Side-chain changes in a minibinder against an AlpA family transcriptional regulator

The target is an AlpA family transcriptional regulator from Rhodobacterales.

Target sequence: MQSRRETRLLSRVEVEEQYGIPKRYLEIAATRGEGPSIVRIGRLVRYRVCDIQKWLENSVEDMGNA

Starting binder sequence: SIEADLEFMLAQLTPATAEKFRQMFEKNPEFARGVVESFRKEVSEREFRRIMMRLIARRGVTAKSIPLLQALTYLYRRGRKAREALAAQ

A model of the two together, with the target as the first chain:
Amino acid sequence: MQSRRETRLLSRVEVEEQYGIPKRYLEIAATRGEGPSIVRIGRLVRYRVCDIQKWLENSVEDMGNA
Amino acid sequence: SIEADLEFMLAQLTPATAEKFRQMFEKNPEFARGVVESFRKEVSEREFRRIMMRLIARRGVTAKSIPLLQALTYLYRRGRKAREALAAQ
């Protein structure tokens, strides 16, 4: 009942629309075991908002920690 | 000022994400300048990505280059959206 948007699952199209991450990148990254963590529901691939945000944070941190 | 424009953009992110960006910009001021110049000039997201990728490539392309590009794009998108919202008031 609380914050529905934080637990919301996003399709690749929705991730591209909200975060600017290209859908094609997400598709390729998933096949390589890279990118934000995925949720599989049958044949569907979805992303949690928290996992997208954690992935973005990690990419920035890695550069700043050089 | 560059710092003021950058903080406006960072205010659109979660505190944790904003702090990671601050640390990165402190160590890599060329990225901060590129982000703010792009924001001030209102370059398209496509052009912003080209500018950021040029900066990333000057440091050497790694496995982290594309994820970093996506994070910078997100910052830019959020900042542009916030400014548009203020302009609509």

All structures and effects on binding described here are computed, not measured.

The first mutant combines E45I and R49L in the binder's fourth helix, and is predicted to bind worse than the starting design. E45 originally grazes target G20, while R49 rests against target P22. The mutant cannot be placed reliably on the target, so its contacts are unknown and neither mutation can be singled out. The starting sequence remains the working design.

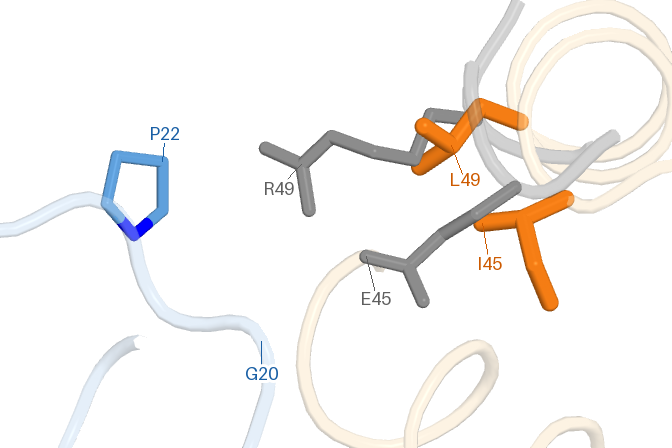
E45I and R49L beside target G20 and P22, with old side chains in gray, new ones in orange and target residues in blue. The close-ups each come from a single predicted structure, whose polar contacts are dashed; the text follows the consensus of the predictions, so the two can differ.

M24Y, in the second helix, is predicted to weaken binding. The flexible methionine lies against target V60, M63 and G64. A rigid aromatic ring may be harder to fit among the present binder neighbors, although there is no dependable model of the complex to confirm this. M24 stays.

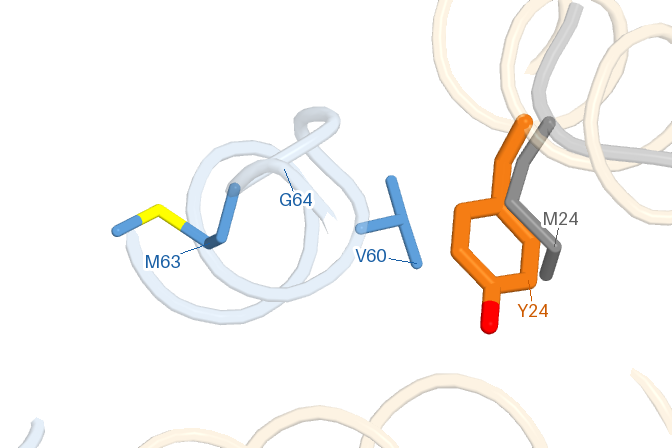
M24Y with target V60, M63 and G64.

With P67M, in the fifth helix, the design is predicted to bind worse. The proline sits against target W55, and its backbone forms a hydrogen bond with target S59. The mutant's position on the target is uncertain, but a long, mobile chain may be a poor substitute for a compact ring that also restrains the backbone. Proline is retained.

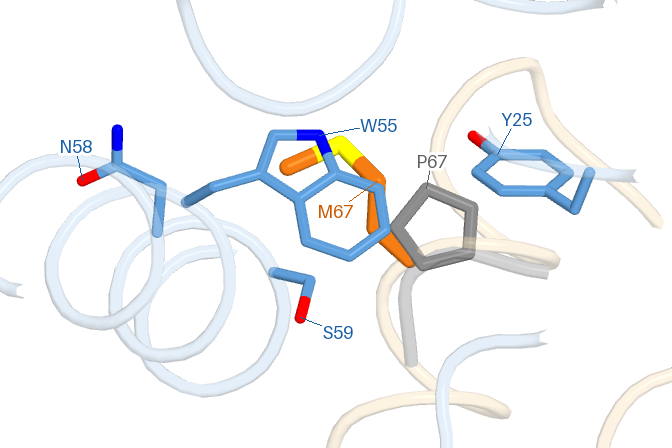
P67M among target Y25, W55, N58 and S59.

Together, I66V and L68Q in the fifth helix are predicted to strengthen binding. The smaller valine keeps isoleucine's contact with target Y25. Glutamine stays against target M63 but gives up leucine's contact with target V60. Nearby, binder L72 now meets target M63, and binder R59 exchanges its packing against that methionine for a hydrogen bond to its backbone. This rearrangement may account for the gain, though the share of each mutation is unknown. Both enter the working design.

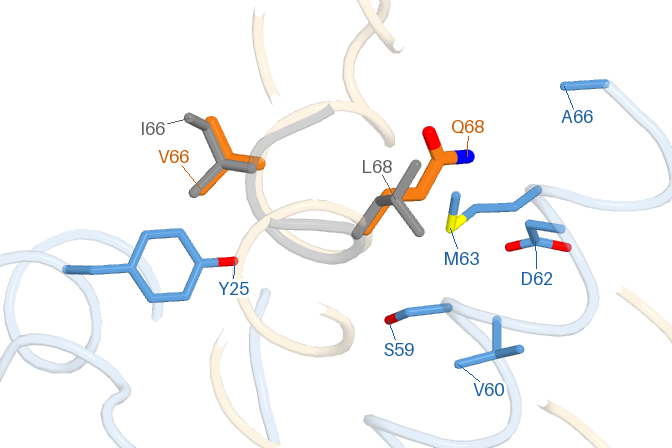
I66V and L68Q with target Y25, V60, D62 and M63.

The mutant carrying T14S and P67L is predicted to bind much worse. Binder T14, in a loop, only brushes target Q53 and E57, whereas binder P67 lies against target W55. Loss of the proline is the likelier cause, given the result for P67M, but no reliable complex emerges and an effect of T14S cannot be excluded. Neither is kept.

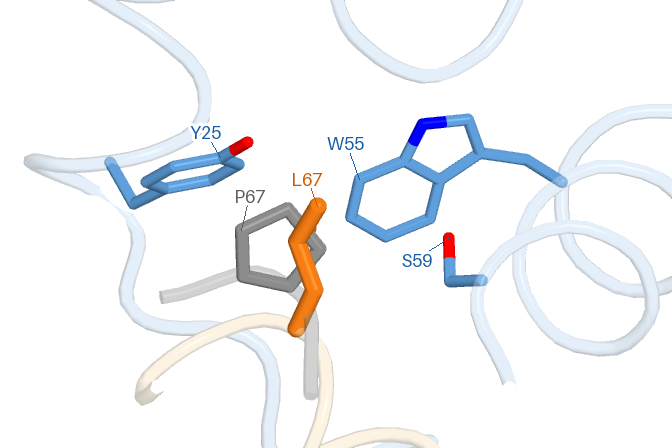
P67L near target Y25, W55 and S59.

Pairing M24S with K27Q in the second helix is predicted to weaken binding. Serine makes a hydrogen bond to the backbone of target V60, in place of methionine's packing across target V60, M63 and G64. K27 has only a glancing contact with target G64 and N65, and glutamine finds no lasting partner. Elsewhere, binder R77 gains a hydrogen bond to the backbone of target E16. The new polar contacts may be too little to repay the lost nonpolar packing, and the pair is dropped.

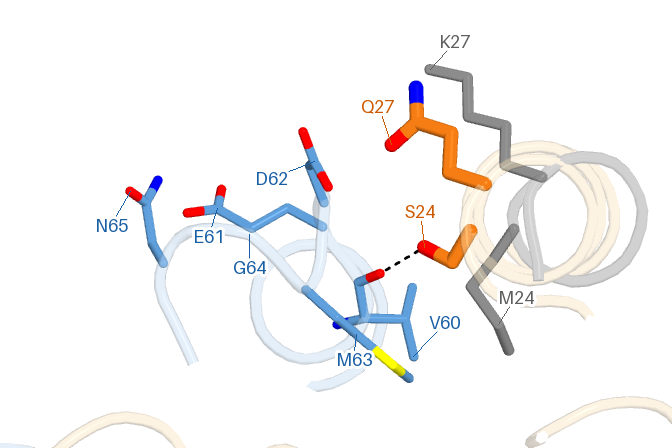
M24S and K27Q along the target segment from V60 to N65.

T17L, also in the second helix, is predicted to strengthen binding greatly. Threonine touches target E57 and forms a hydrogen bond with it. Leucine gives up that bond, remains against E57 and also reaches target L56. Covering this nonpolar side chain is probably worth more than a hydrogen bond for which water can compete. Because the mutation is made alone, the gain belongs to it, and L17 joins the working design.

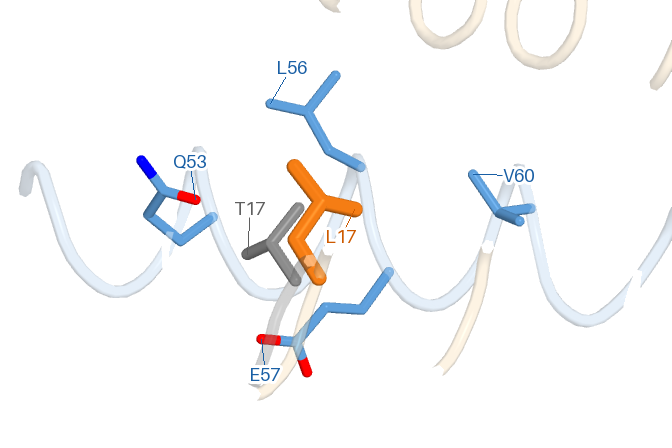
T17L with target Q53, L56, E57 and V60.

K64R and V66M, both in the fifth helix, leave predicted binding about the same. Arginine reproduces lysine's packing and salt bridge with target D62, and methionine takes over valine's contact with target Y25. Each replacement preserves both the chemical character and the partner of the old residue, which plausibly explains the tolerance. The working design keeps K64 and V66.

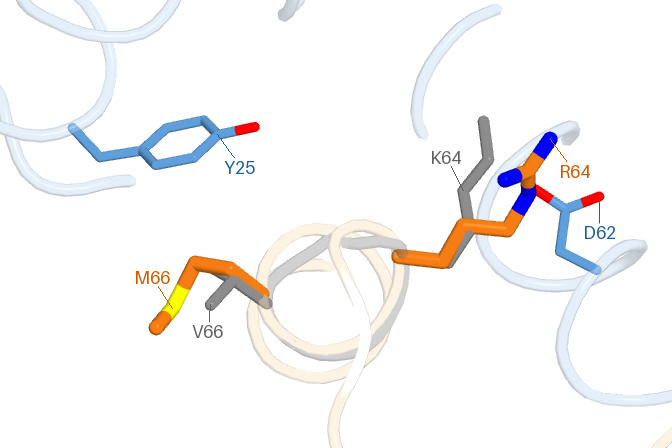
K64R and V66M beside target D62 and Y25.

A mutant with R59W in the fourth helix and Y74H in the fifth is predicted to bind worse. Tryptophan lies against target M63 and G64 but loses arginine's hydrogen bond to the M63 backbone. Histidine, like tyrosine, contacts target Y19 and L56. Binder Q68 and R77 gain hydrogen bonds to the backbones of target D62 and E16, respectively. The smaller, more polar histidine may cover its patch less well, or the lost arginine bond may matter; the pair cannot distinguish these explanations. Both mutations are set aside.

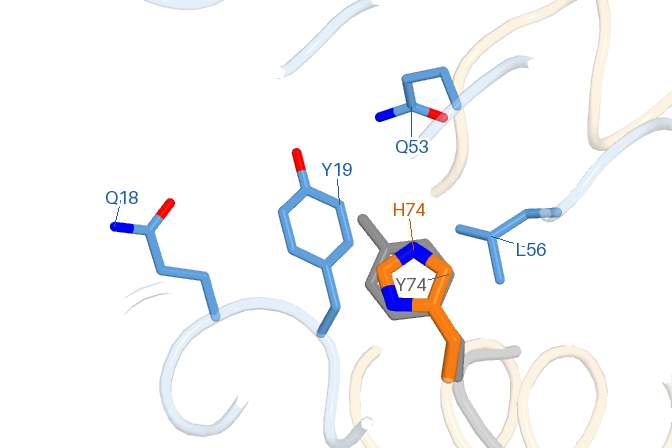
Y74H among target Q18, Y19, Q53 and L56.

Introducing A71L and L72I into the fifth helix is predicted to weaken binding severely. Binder A71 lightly touches target L56, S59 and V60, and binder L72 rests on target M63. Alanine may occupy a gap too narrow for leucine, and isoleucine, which branches close to the backbone, may suit the helix less well. With no trustworthy placement of the mutant, both ideas remain conjecture. The working design is unchanged.

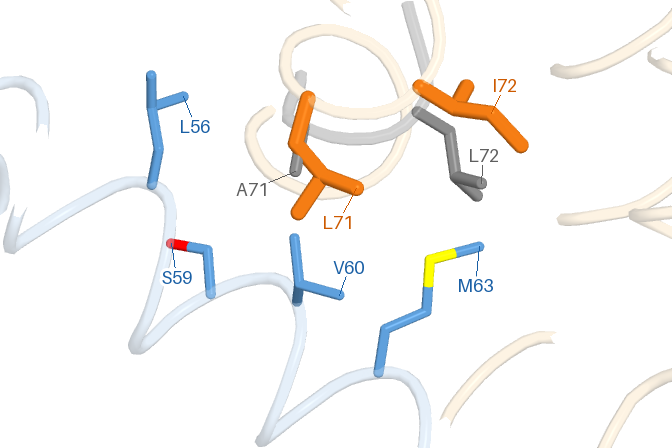
A71L and L72I facing target L56, S59, V60 and M63.

With F31H in the third helix and R77G in the fifth, the design is predicted to bind far worse. F31 contacts target M63, while R77 skims target E16, E17, Y19 and G20. Histidine makes a nonpolar contact site more polar, and glycine both removes a side chain and tends to destabilize helices. Either could contribute, but the mutant's binding geometry is unresolved. Neither mutation is carried forward.

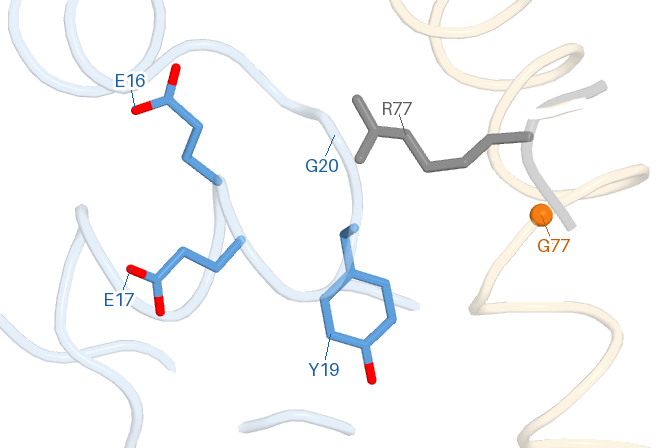
R77G near target E16, E17, Y19 and G20.

The single mutation L17R is predicted to weaken binding sharply. Leucine lies against target L56 and E57. Arginine might seem a natural partner for the glutamate, yet the mutant yields no convincing complex. Taken with T17L, this suggests that the position benefits more from nonpolar contact with target L56 than from a polar partner for E57. L17 is retained.

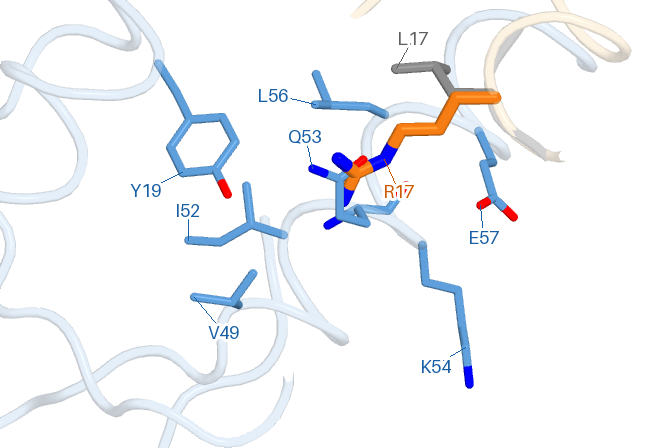
L17R laid onto the working design's pose, with target Y19, Q53, L56 and E57 among the surrounding residues.

The combination of K20R in the second helix and P67D in the fifth is predicted to bind worse. Arginine keeps lysine's salt bridge to target E61 and its contacts with target E57 and V60, adding a hydrogen bond to the E57 backbone but losing the packing against E61. Aspartate remains against target W55 and adds a hydrogen bond to target Y25. These contacts do not readily explain the decline. It agrees with the other replacements of binder P67, although K20R may contribute, and both are discarded.

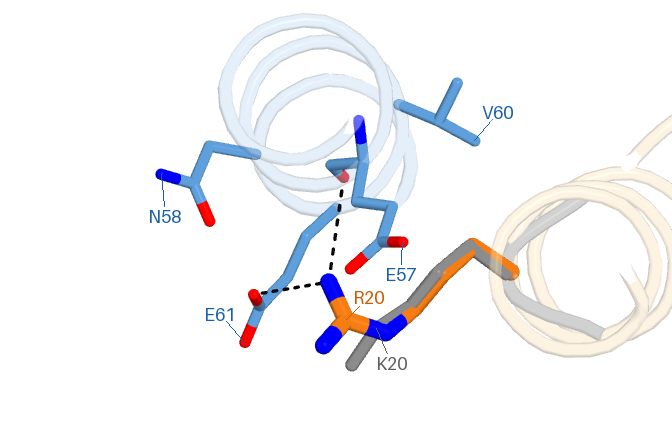
K20R with target E57, N58, V60 and E61.

T14Q with Q68W is predicted to make little difference to binding. In the binder's loop, glutamine settles against target Q53, which threonine only approaches. At binder position 68, tryptophan keeps the contact with target M63 and extends to target D62 and A66. A wider contact surface thus brings no evident benefit here, and the working design keeps T14 and Q68.

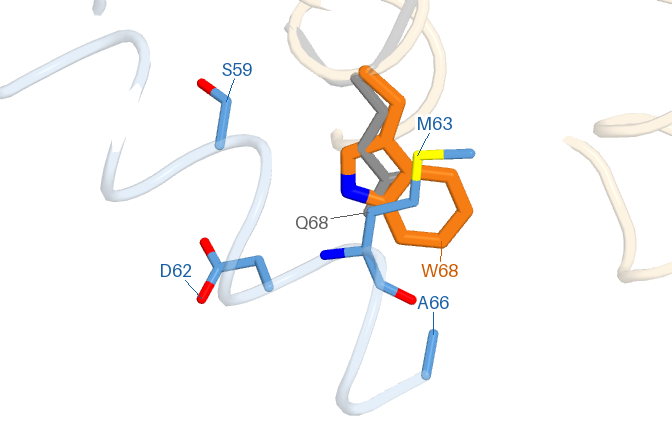
Q68W beside target S59, D62, M63 and A66.

The F21L mutant, altered in the second helix, is predicted to bind much worse. Phenylalanine and leucine both contact target V60, so a change of partner does not explain the loss. The larger, flat ring may fill the space more completely or support the binder's own helix packing. F21 stays.

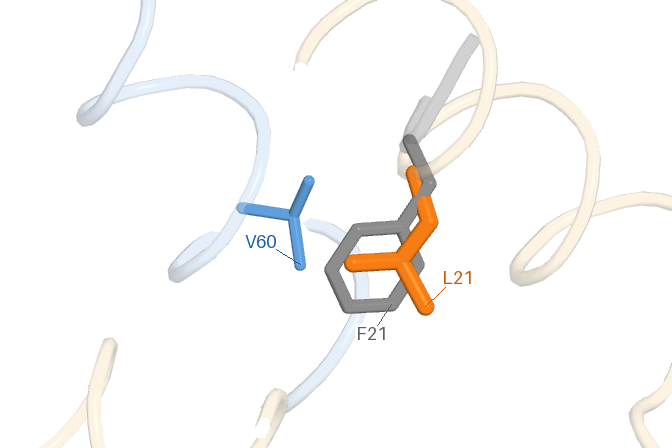
F21L next to target V60.

A16R, in the same helix, leaves predicted binding essentially unchanged. Alanine scarcely reaches target E57, whereas arginine lies against it and forms a salt bridge. The attraction may be offset by the cost of shedding water and immobilizing a long side chain. The mutation is not adopted.

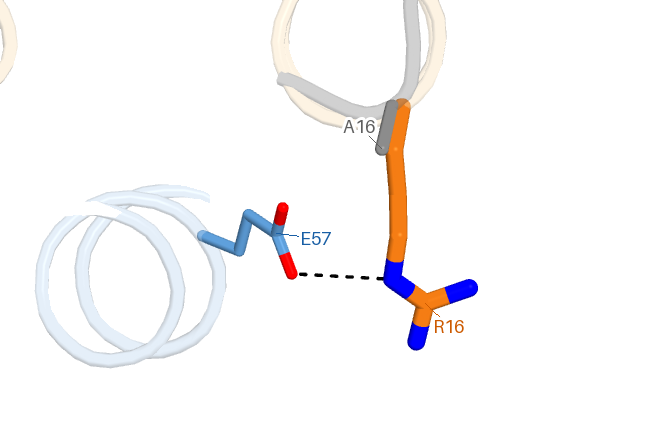
A16R next to target E57.

Combining M24Y with Q68F is predicted to strengthen binding. Tyrosine keeps methionine's contacts with target M63 and G64 but not with target V60, while phenylalanine adds V60 to the M63 contact made by glutamine. Around target M63, binder I56 comes into contact, binder F31 and L72 lose contact, and binder R59 loses its hydrogen bond to the backbone. M24Y alone is predicted to weaken binding in the starting design, so either its effect depends on its neighbors or Q68F outweighs its cost. No mutant tests Q68F alone. Both mutations enter the working design.

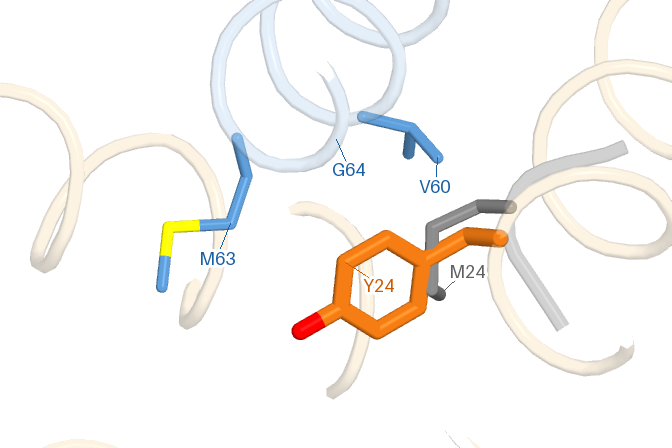
M24Y alongside target V60, M63 and G64.

This working design is the best of the series. It carries T17L, M24Y, I66V and L68F relative to the start, is predicted to bind far better, and has a confidently modelled interface.

Final binder sequence: SIEADLEFMLAQLTPALAEKFRQYFEKNPEFARGVVESFRKEVSEREFRRIMMRLIARRGVTAKSVPFLQALTYLYRRGRKAREALAAQ

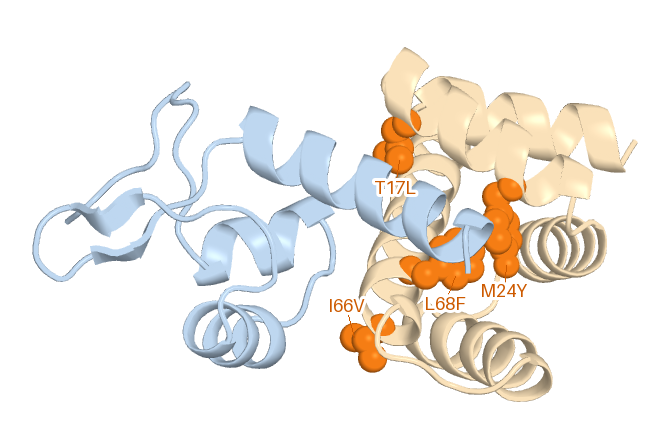
The final complex, with the target in pale blue, the binder in pale orange and the side chains that differ from the start as orange spheres.

For this target, the predictions favor a binder whose second and fifth helices cover the nonpolar stretch formed by target W55, L56, V60 and M63. The clearest preferences, each isolated by single mutations, are leucine at binder position 17, against target L56, and phenylalanine at position 21, against target V60. Binder Y24 and F68 are favored as a pair around target V60, M63 and G64, with binder I56 also meeting M63. Proline is favored at binder position 67, against target W55, since every mutant lacking it is predicted to bind worse.

Around this center, the favored design places K20 in a salt bridge with target E61, Q70 against target I21 and W55, Y74 against target Y19 and L56, and R77 at the backbone of target E17. Lysine or arginine appears acceptable at binder position 64, near target D62, as do several nonpolar side chains at position 66, against target Y25.

The predictions argue against arginine at binder position 17 and against reducing F21 to leucine. With less certainty, because the evidence comes from paired mutations, they also discourage serine at binder position 24, a bulky residue at 71, histidine at 31 or 74, and glycine at 77. An added hydrogen bond or salt bridge does not reliably improve predicted binding, and well-fitted nonpolar contact appears to matter more.